Interviewer: The target is the uncharacterized protein MG385 from Mycoplasma genitalium.

Its sequence is: MRKQFLIAYRGYSSIAPENTKLAFQAAQVFDFDGIWIDIQLTKDKQIVVTHKENFKVSNKNLNLNQINLVDLKKVNLASEFKLKVTSQQIQTLKEVLTQFIQPFKYLLIHIKDDKENNNSLLEQLNLLCKDFVLAKEKMILLSSNFHIIKLINETFKGFKTGFVIANKKALLVASRDELMRYCRFLVPNESFYHKNCKEIQNLGLPVILWVIKGLLRYQFYENDRFVKFQITAQIY

The starting minibinder is: MSEKNREEKREEIKELQEAFLEQEAKLEKPMDEVLKELARAVNEGGDLDAVFKKFKRIFLGFKPTFDNLVARDDKAQRELA

This is the structural model for those sequences.
Amino acid sequence: MRKQFLIAYRGYSSIAPENTKLAFQAAQVFDFDGIWIDIQLTKDKQIVVTHKENFKVSNKNLNLNQINLVDLKKVNLASEFKLKVTSQQIQTLKEVLTQFIQPFKYLLIHIKDDKENNNSLLEQLNLLCKDFVLAKEKMILLSSNFHIIKLINETFKGFKTGFVIANKKALLVASRDELMRYCRFLVPNESFYHKNCKEIQNLGLPVILWVIKGLLRYQFYENDRFVKFQITAQIY
Amino acid sequence: MSEKNREEKREEIKELQEAFLEQEAKLEKPMDEVLKELARAVNEGGDLDAVFKKFKRIFLGFKPTFDNLVARDDKAQRELA
């Protein structure tokens, strides 16, 4: 049978704040096959699950690399979400894996590019993954930086990777042969894929497509043989 | 297909698309009510799984109608082509 996997974008983010425990709990109740989470590193080298780079801490707007975990835990994420859900804390990757690696089939881990901290984040991620026997089976490591993809292949043997593609410029950084060598998946955003589907399909890798919006678009891609994962913020 | 038949099919497609939007609008109020329940459960330590199951039940109640409208629209679009 044809099988595509349905992945909750930063959790079930249509009703709960993105990258929160609440959003991941909702995704589990809605029977998603997995979740897409964004990871970054704090000042004190803790891996946290968030797509945001800046936070208001003590009336100052600070970059995440200036904030220790204990202070970051005081930030209320719900204020950043249009729908009013109160009090949500930022989770560490360890907390998310501890609760959610077992119930989901896939965890798509988007590694945010931080030019100064990429090596340190990968080092901390490698250490953390040793504590989770299911990590190699269930995790797909994603980056928009092809150099990070290469580093993952050198340091995370047996892990699947996906190259995130937002535009044509991303396709200029690597040849087809390099993409086939280092990537298990291509990860184009939906609008770019829609406009360039033949070019992307000709690269010969299966596709993780993000973010699908609307029932008509969801059903359209159900018939696309190259799309193995549809990333959505809700069920359709 | 004659031009009259094509125009009738275009009108059918418009009616199906309008029906879809009407169902989306009907879903908004129950979803907003459940979102308020979610906020209360978070604030007061309520049963989050129960709230999410209610949200899922409401959506799944609408889904057959959405699926039917999309299927009929898709069929009409193919016949127009």

Designer: All structures and outcomes here are computed rather than measured, with each effect drawn from comparing predicted interfaces.

Interviewer: The first design changes the binder's phenylalanine 20 to isoleucine and leucine 35 to arginine. Phe20 rests against target Leu215, and Leu35 against target Ile15 and Leu83. What happens?

Designer: Predicted binding is improved, and this becomes the baseline. Ile20 meets target Leu216, Arg35 sits near the similarly charged target Lys82, and binder Leu38 gains contact with target Leu83. Repacking may outweigh the repulsion, but neither substitution can be credited alone.

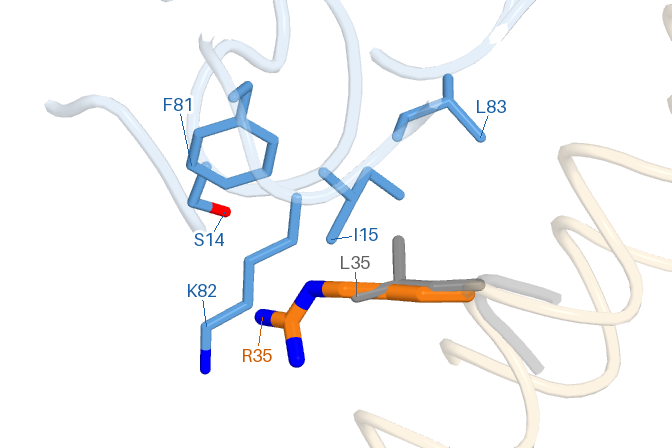
Leucine 35 to arginine, with the old side chain gray, the new one orange, and target Ser14, Ile15, Phe81, Lys82 and Leu83 blue. Here and below, any dashes link polar atoms that lie close in one sampled model; some don't hold up in repeat predictions, and the text doesn't count them.

Interviewer: Binder Phe52 touches target Ile15, Leu22, Gln25, Ala26 and Val29. What about phenylalanine 52 to valine?

Designer: It is predicted to weaken binding greatly, so the baseline stays. No reliable bound arrangement emerges. Valine is hydrophobic, but probably too short to fill the space the ring occupies.

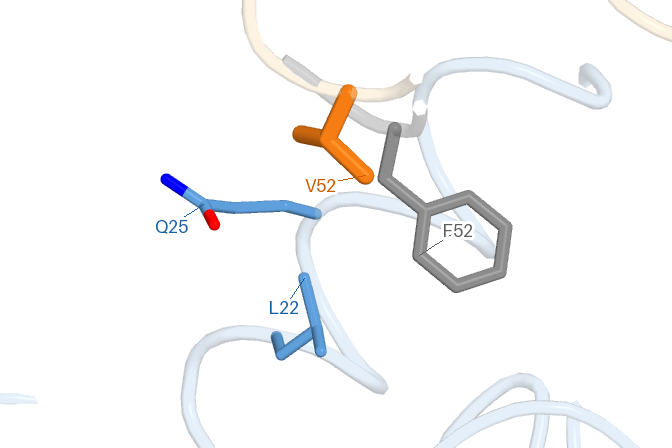
Phenylalanine 52 to valine, with the old binder overlaid on the new pose, near target Leu22 and Gln25.

Interviewer: Next come leucine 38 to valine, valine 42 to arginine and asparagine 43 to tyrosine. On the target, Leu38 contacts Leu22 and Leu83, Val42 contacts Leu22 and Val85, and Asn43 hydrogen-bonds to Lys84 and Thr86.

Designer: The predicted effect is strongly negative, and the binder's placement becomes uncertain. A long, charged arginine plausibly suits this hydrophobic patch poorly, though any of the three could contribute.

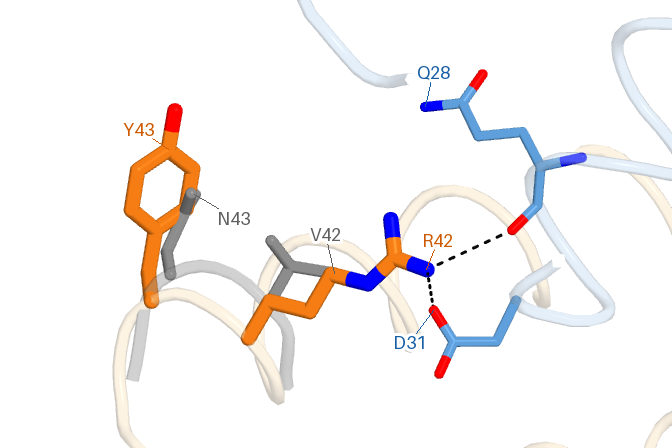
Valine 42 to arginine and asparagine 43 to tyrosine, with the binders overlaid, near target Gln28 and Asp31.

Interviewer: And lysine 56 to glutamate? The lysine forms a salt bridge with target Asp31, hydrogen-bonds to the Val29 backbone and lies against Phe30.

Designer: That is expected to hurt badly. No dependable complex is modelled, probably because reversing the charge turns attraction to Asp31 into repulsion.

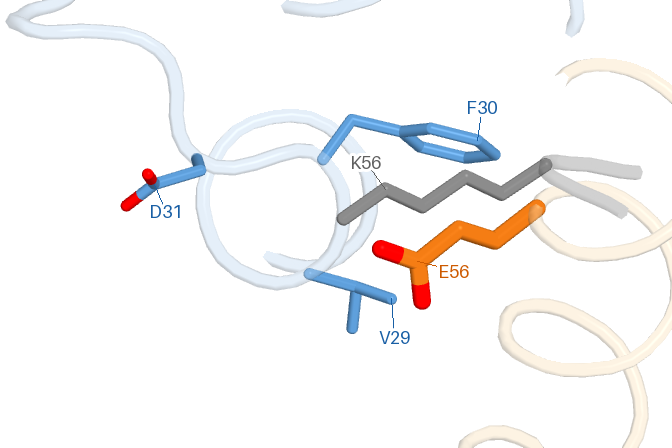
Lysine 56 to glutamate, with target Val29, Phe30 and Asp31.

Interviewer: Binder Phe59 leans on target Ile235 and Tyr236. How does phenylalanine 59 to tyrosine fare?

Designer: It is predicted to strengthen binding and joins the baseline. The ring still touches Ile235, while new hydrogen bonds reach that residue's backbone and target Gln234. The added hydroxyl seems to suit a site offering both nonpolar surface and polar partners.

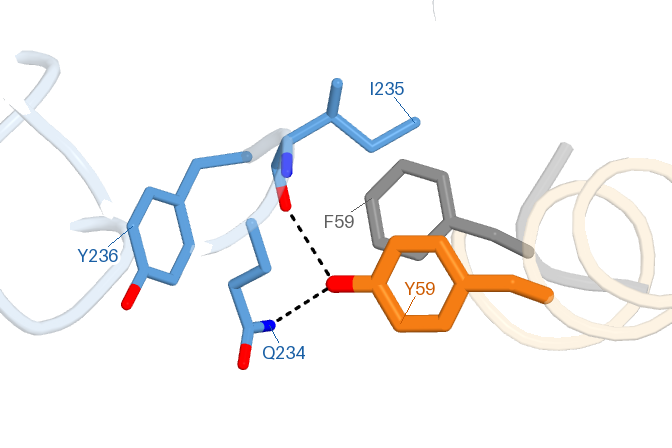
Phenylalanine 59 to tyrosine, with target Gln234, Ile235 and Tyr236.

Interviewer: What about phenylalanine 55 to leucine, where the ring contacts target Ile15 and Phe30?

Designer: Predicted binding is reduced. Leu55 keeps Phe30 but loses Ile15, and binder Tyr59 loses its hydrogen bonds. These shifts may matter more than the packing gained elsewhere.

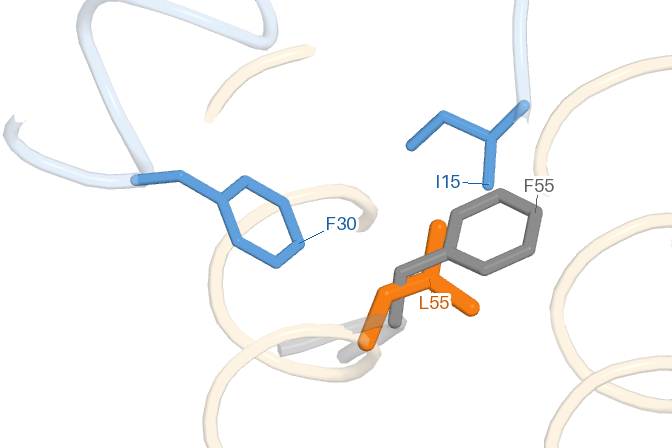
Phenylalanine 55 to leucine, with target Ile15 and Phe30.

Interviewer: Now take leucine 48 to threonine, phenylalanine 55 to glycine and aspartate 74 to glutamate. Leu48 touches target Leu22, Phe55 touches target Ile15 and Phe30, and Asp74 touches target Leu216.

Designer: The predicted effect is strongly positive, and all three carry forward. Thr48 keeps Leu22 and hydrogen-bonds to target Gln25. Gly55 only grazes Phe30, and Glu74 meets target Gln219 near the negative Glu222. Binder Gln17 and Ile20 gain packing around target Leu215 and Leu216, although Tyr59 loses its bonds to target Gln234 and Ile235. The helices may settle differently, but the contacts don't explain why glycine is tolerated here when leucine alone is not.

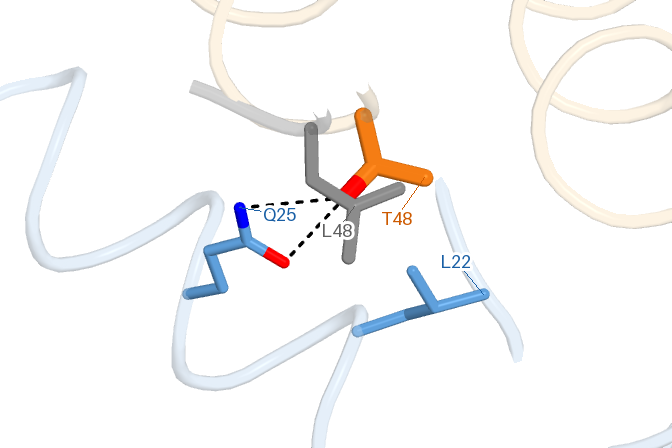
Leucine 48 to threonine, with target Leu22 and Gln25.

Interviewer: In this baseline, binder Arg35 hydrogen-bonds to the target's Ser14 backbone and touches Ile15, while binder Ala39 meets target Leu83. What of arginine 35 to phenylalanine with alanine 39 to isoleucine?

Designer: Predicted binding is sharply reduced, with no trustworthy placement. Losing the hydrogen bond or crowding this helix face could be responsible.

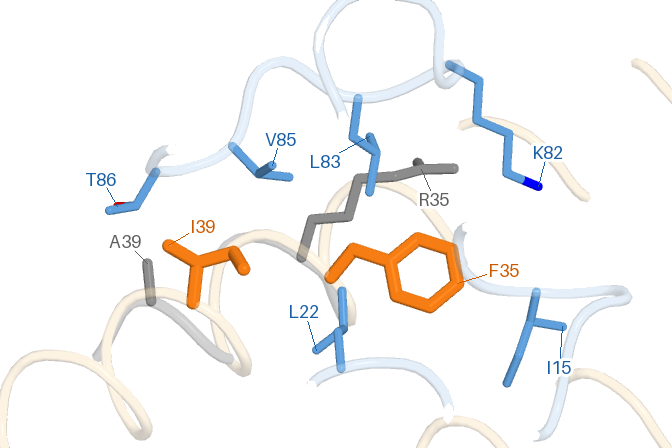
Arginine 35 to phenylalanine and alanine 39 to isoleucine, with the binders overlaid, near target Ile15, Leu22, Lys82 and Leu83.

Interviewer: Another design pairs phenylalanine 52 to aspartate with aspartate 73 to leucine. Phe52 covers the patch around target Leu22 and Val29, and Asp73 hydrogen-bonds to target Gln219.

Designer: The pair is expected to hurt severely, and its contacts cannot be assigned reliably. I suspect the charge in a hydrophobic site, though leucine also cannot make Asp73's hydrogen bond.

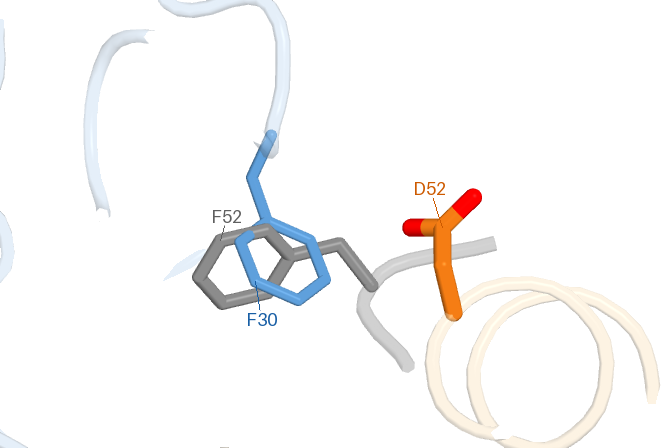
Phenylalanine 52 to aspartate, with the binders overlaid, near target Phe30.

Interviewer: What does phenylalanine 52 to aspartate do alone, at that same patch?

Designer: It too is predicted to weaken binding greatly, again leaving the complex uncertain. This substitution therefore suffices, probably because it removes broad packing and a carboxylate is costly to bury.

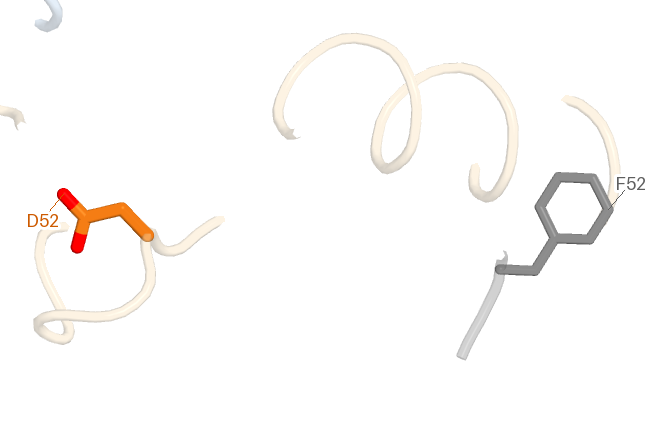
Phenylalanine 52 to aspartate, with the binders overlaid and no target residue drawn.

Interviewer: Consider asparagine 43 to histidine with threonine 48 to tyrosine. Asn43 bonds to the target's Thr86 backbone, while Thr48 touches target Leu22 and bonds to Gln25.

Designer: The predicted effect is negative. His43 bonds to the target's Lys84 backbone instead, and Tyr48 keeps Leu22 but bonds to target Ser87. Binder Val34 and Val42 lose target Ile15 and Leu22 respectively, suggesting that the larger rings disturb nearby packing.

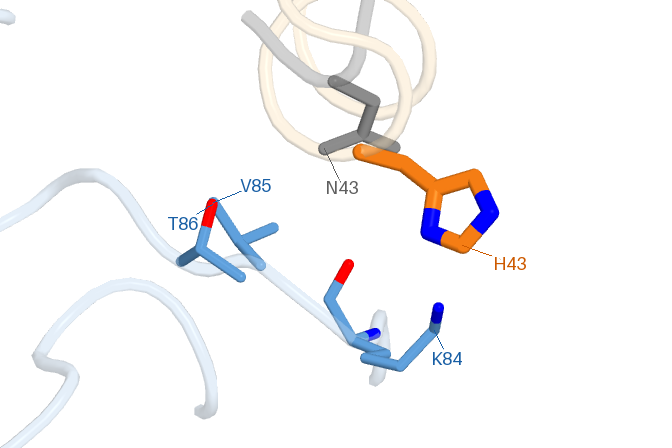
Asparagine 43 to histidine, with target Lys84, Val85 and Thr86.

Interviewer: How about alanine 39 to isoleucine with aspartate 49 to asparagine? Ala39 contacts target Leu83, and Asp49 just brushes target Gln25 and Val29.

Designer: Predicted binding is essentially unchanged, so the baseline stays. Ile39 reaches target Phe81 as well as Leu83, perhaps offsetting hydrogen bonds lost by binder Arg35 and Asp73. This tolerance makes Phe35 the likelier problem in the earlier design containing Ile39.

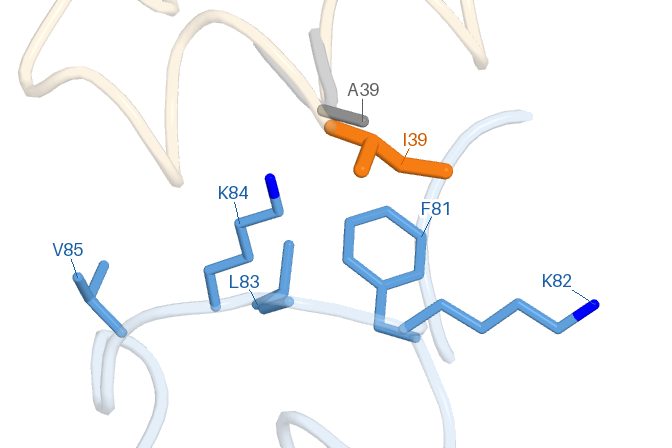
Alanine 39 to isoleucine, with target Phe81 through Val85.

Interviewer: Next are glutamine 17 to tyrosine, glutamate 28 to histidine and methionine 31 to tryptophan. Gln17 rests on target Leu216, Glu28 skims target Gln234, and Met31 skims target Ile15 and Phe30.

Designer: Together they are expected to hurt. Tyr17 keeps Leu216, His28 has no consistent partner, and Trp31 presses against Ile15 and Phe30. However, binder Ile20, Leu21 and Glu24 lose contacts at target Leu215 and Leu216, so the added bulk may displace the first helix.

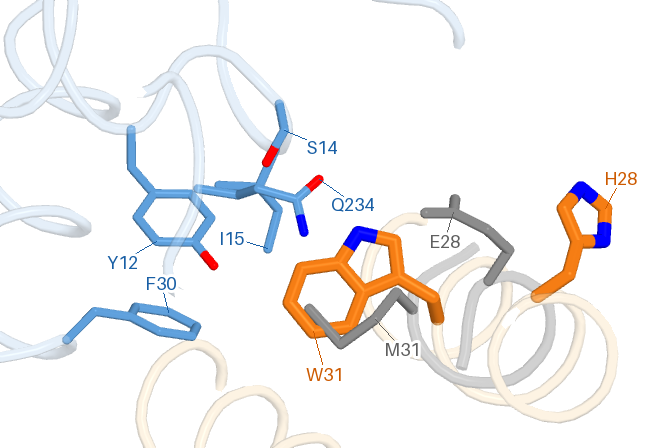
Methionine 31 to tryptophan and glutamate 28 to histidine, with target Tyr12, Ser14, Ile15, Phe30 and Gln234.

Interviewer: And glutamine 17 to isoleucine, glutamate 28 to aspartate and valine 42 to leucine? The first two start from those same contacts, and Val42 sits against target Leu22 and Val85.

Designer: Predicted binding is greatly reduced. Ile17 and Leu42 keep their partners, Leu42 adds a backbone hydrogen bond to target Thr86, and Asp28 makes no lasting contact. Binder Val34 loses target Ile15, while Asp73 and Glu74 lose target Gln219. The binder may shift, but these contacts don't fully explain so large an effect.

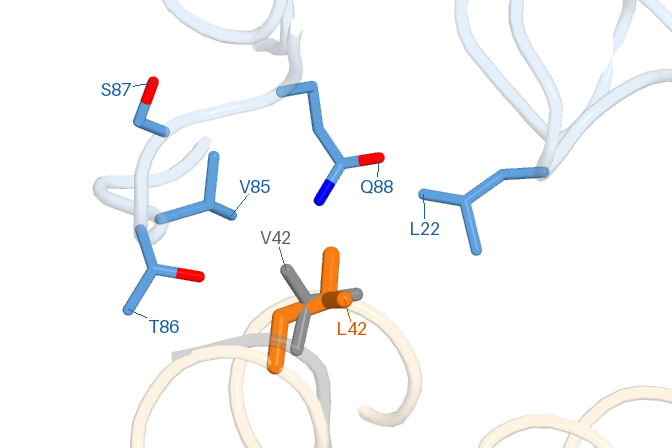
Valine 42 to leucine, with target Leu22 and Val85 through Gln88.

Interviewer: What about valine 42 to asparagine, phenylalanine 52 to glutamate and aspartate 73 to leucine? Val42 and Phe52 share target Leu22, and Asp73 bonds to target Gln219.

Designer: The predicted effect is strongly negative, with no convincing bound structure. Polar groups facing hydrophobic surface are a likely cause, consistent with aspartate at position 52, though the three effects cannot be separated.

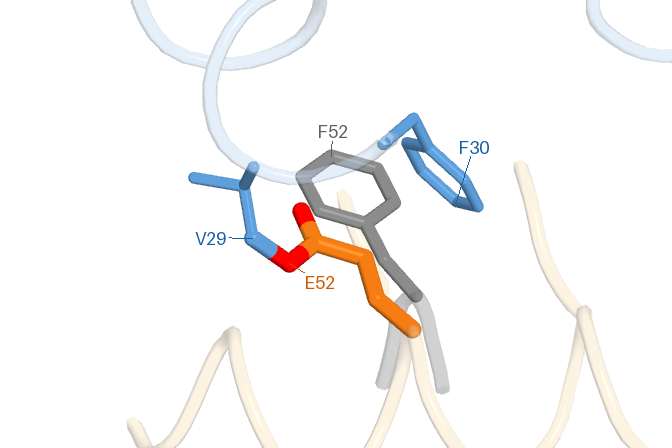
Phenylalanine 52 to glutamate, with the binders overlaid, near target Val29 and Phe30.

Interviewer: Take glutamate 24 to alanine with arginine 35 to lysine. Glu24 touches target Leu215 and bonds to its backbone, while Arg35 engages target Ser14 and Ile15.

Designer: This is predicted to weaken binding substantially, and the binder cannot be placed with confidence. Alanine lacks glutamate's reach, and lysine keeps the charge without arginine's broad hydrogen-bonding group. Either loss could matter.

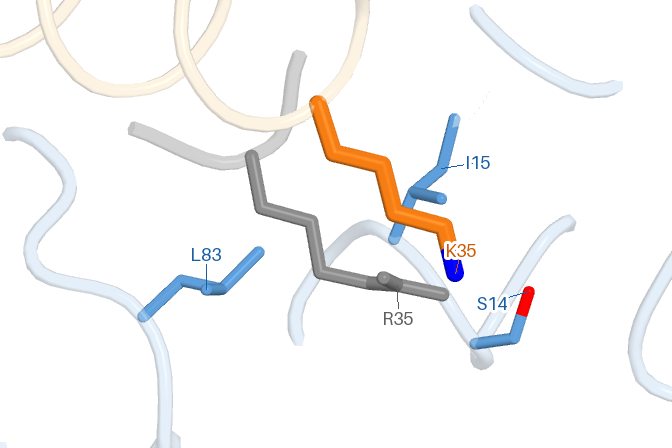
Arginine 35 to lysine, with target Ser14, Ile15 and Leu83.

Interviewer: And arginine 35 to histidine alone, starting from those Ser14 and Ile15 contacts?

Designer: Predicted binding is reduced. His35 lies against target Phe81, Lys82 and Leu83 instead, and binder Glu24 and Val34 lose packing. Histidine is probably too short to reproduce arginine's backbone bond.

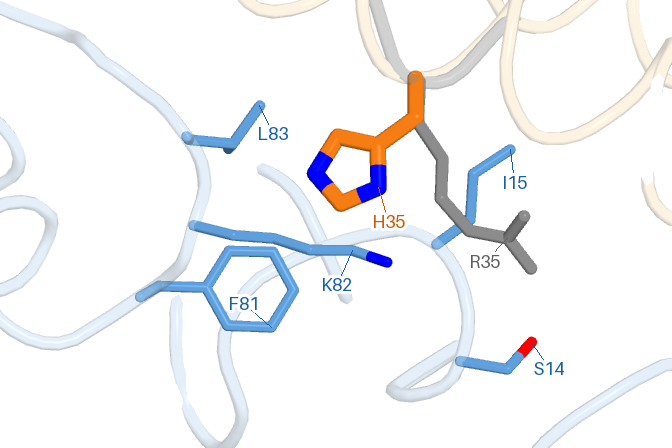
Arginine 35 to histidine, with target Ser14, Ile15, Phe81, Lys82 and Leu83.

Interviewer: How do valine 70 to leucine and glutamate 74 to aspartate fare? Val70 contacts target Leu215 and Gln219, and Glu74 touches target Gln219 near Glu222.

Designer: Predicted binding is about the same, so neither is kept. Leu70 retains both partners, and Asp74 hydrogen-bonds to target Asn223, while binder Asp73 loses its bond to Gln219. The trades may cancel.

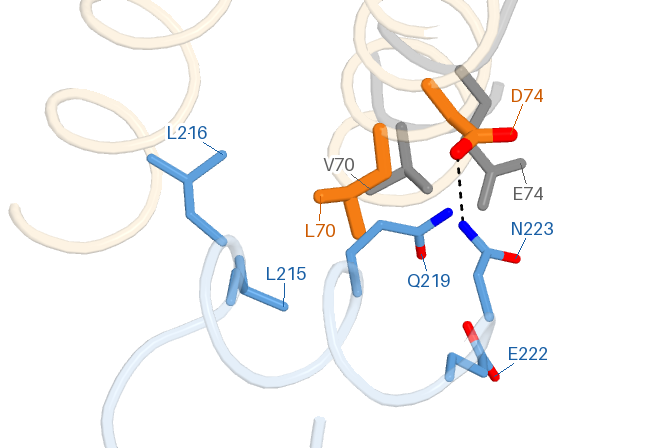
Valine 70 to leucine and glutamate 74 to aspartate, with target Leu215, Leu216, Gln219, Glu222 and Asn223.

Interviewer: Binder Thr48 touches target Leu22 and bonds to Gln25. What does threonine 48 to aspartate do?

Designer: The predicted effect is roughly neutral, and the baseline stands. Asp48 keeps Leu22 without the Gln25 bond. Binder Glu74 gains bonds to target Gln219 and Asn223 as Asp73 loses its own. The Gln25 bond therefore seems replaceable.

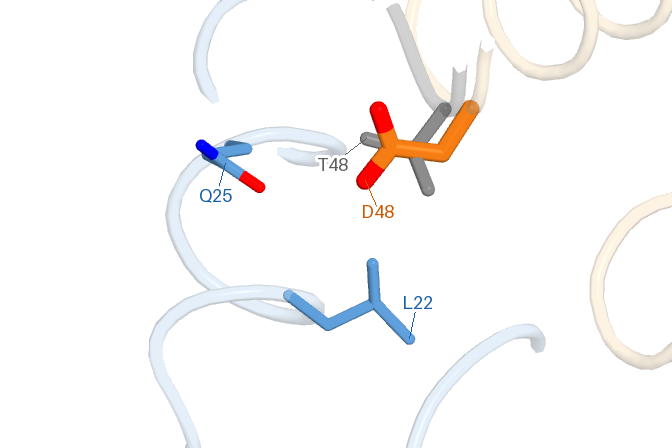
Threonine 48 to aspartate, with target Leu22 and Gln25.

Interviewer: Which design is best overall?

Designer: The baseline carrying Ile20, Arg35, Thr48, Gly55, Tyr59 and Glu74. Its interface is confidently modelled, and predicted binding is greatly improved over the start.

Its sequence is: MSEKNREEKREEIKELQEAILEQEAKLEKPMDEVRKELARAVNEGGDTDAVFKKGKRIYLGFKPTFDNLVARDEKAQRELA

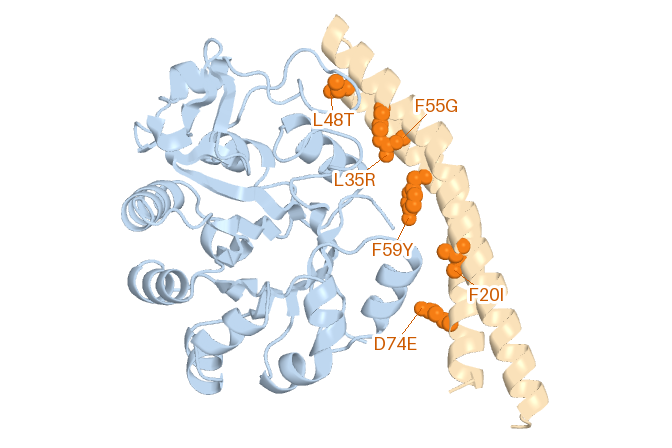
The final complex, with the target pale blue, the binder pale orange and side chains that differ from the start as orange spheres.

Interviewer: What does this target want from a binder?

Designer: The predictions favor a large hydrophobic ring at binder position 52, covering target Ile15, Leu22, Ala26 and Val29, and a positive lysine at 56 beside target Asp31. They prefer arginine at 35, reaching the target's Ser14 backbone, and tyrosine at 59, which in the best design touches target Ile235 and bonds to the Tyr236 backbone.

Combined substitutions suggest, less firmly, keeping binder Leu38 and Val42 against target Leu22, Asn43 by target Thr86, and Ile20, Leu21 and Glu24 around target Leu215 and Leu216. Small residues at binder positions 48 and 55 do well together, while 39, 49, 70 and 74 appear more tolerant.

The predictions argue against shrinking or charging position 52, reversing the charge at 56, and adding bulk that gains a local contact at the expense of packing elsewhere.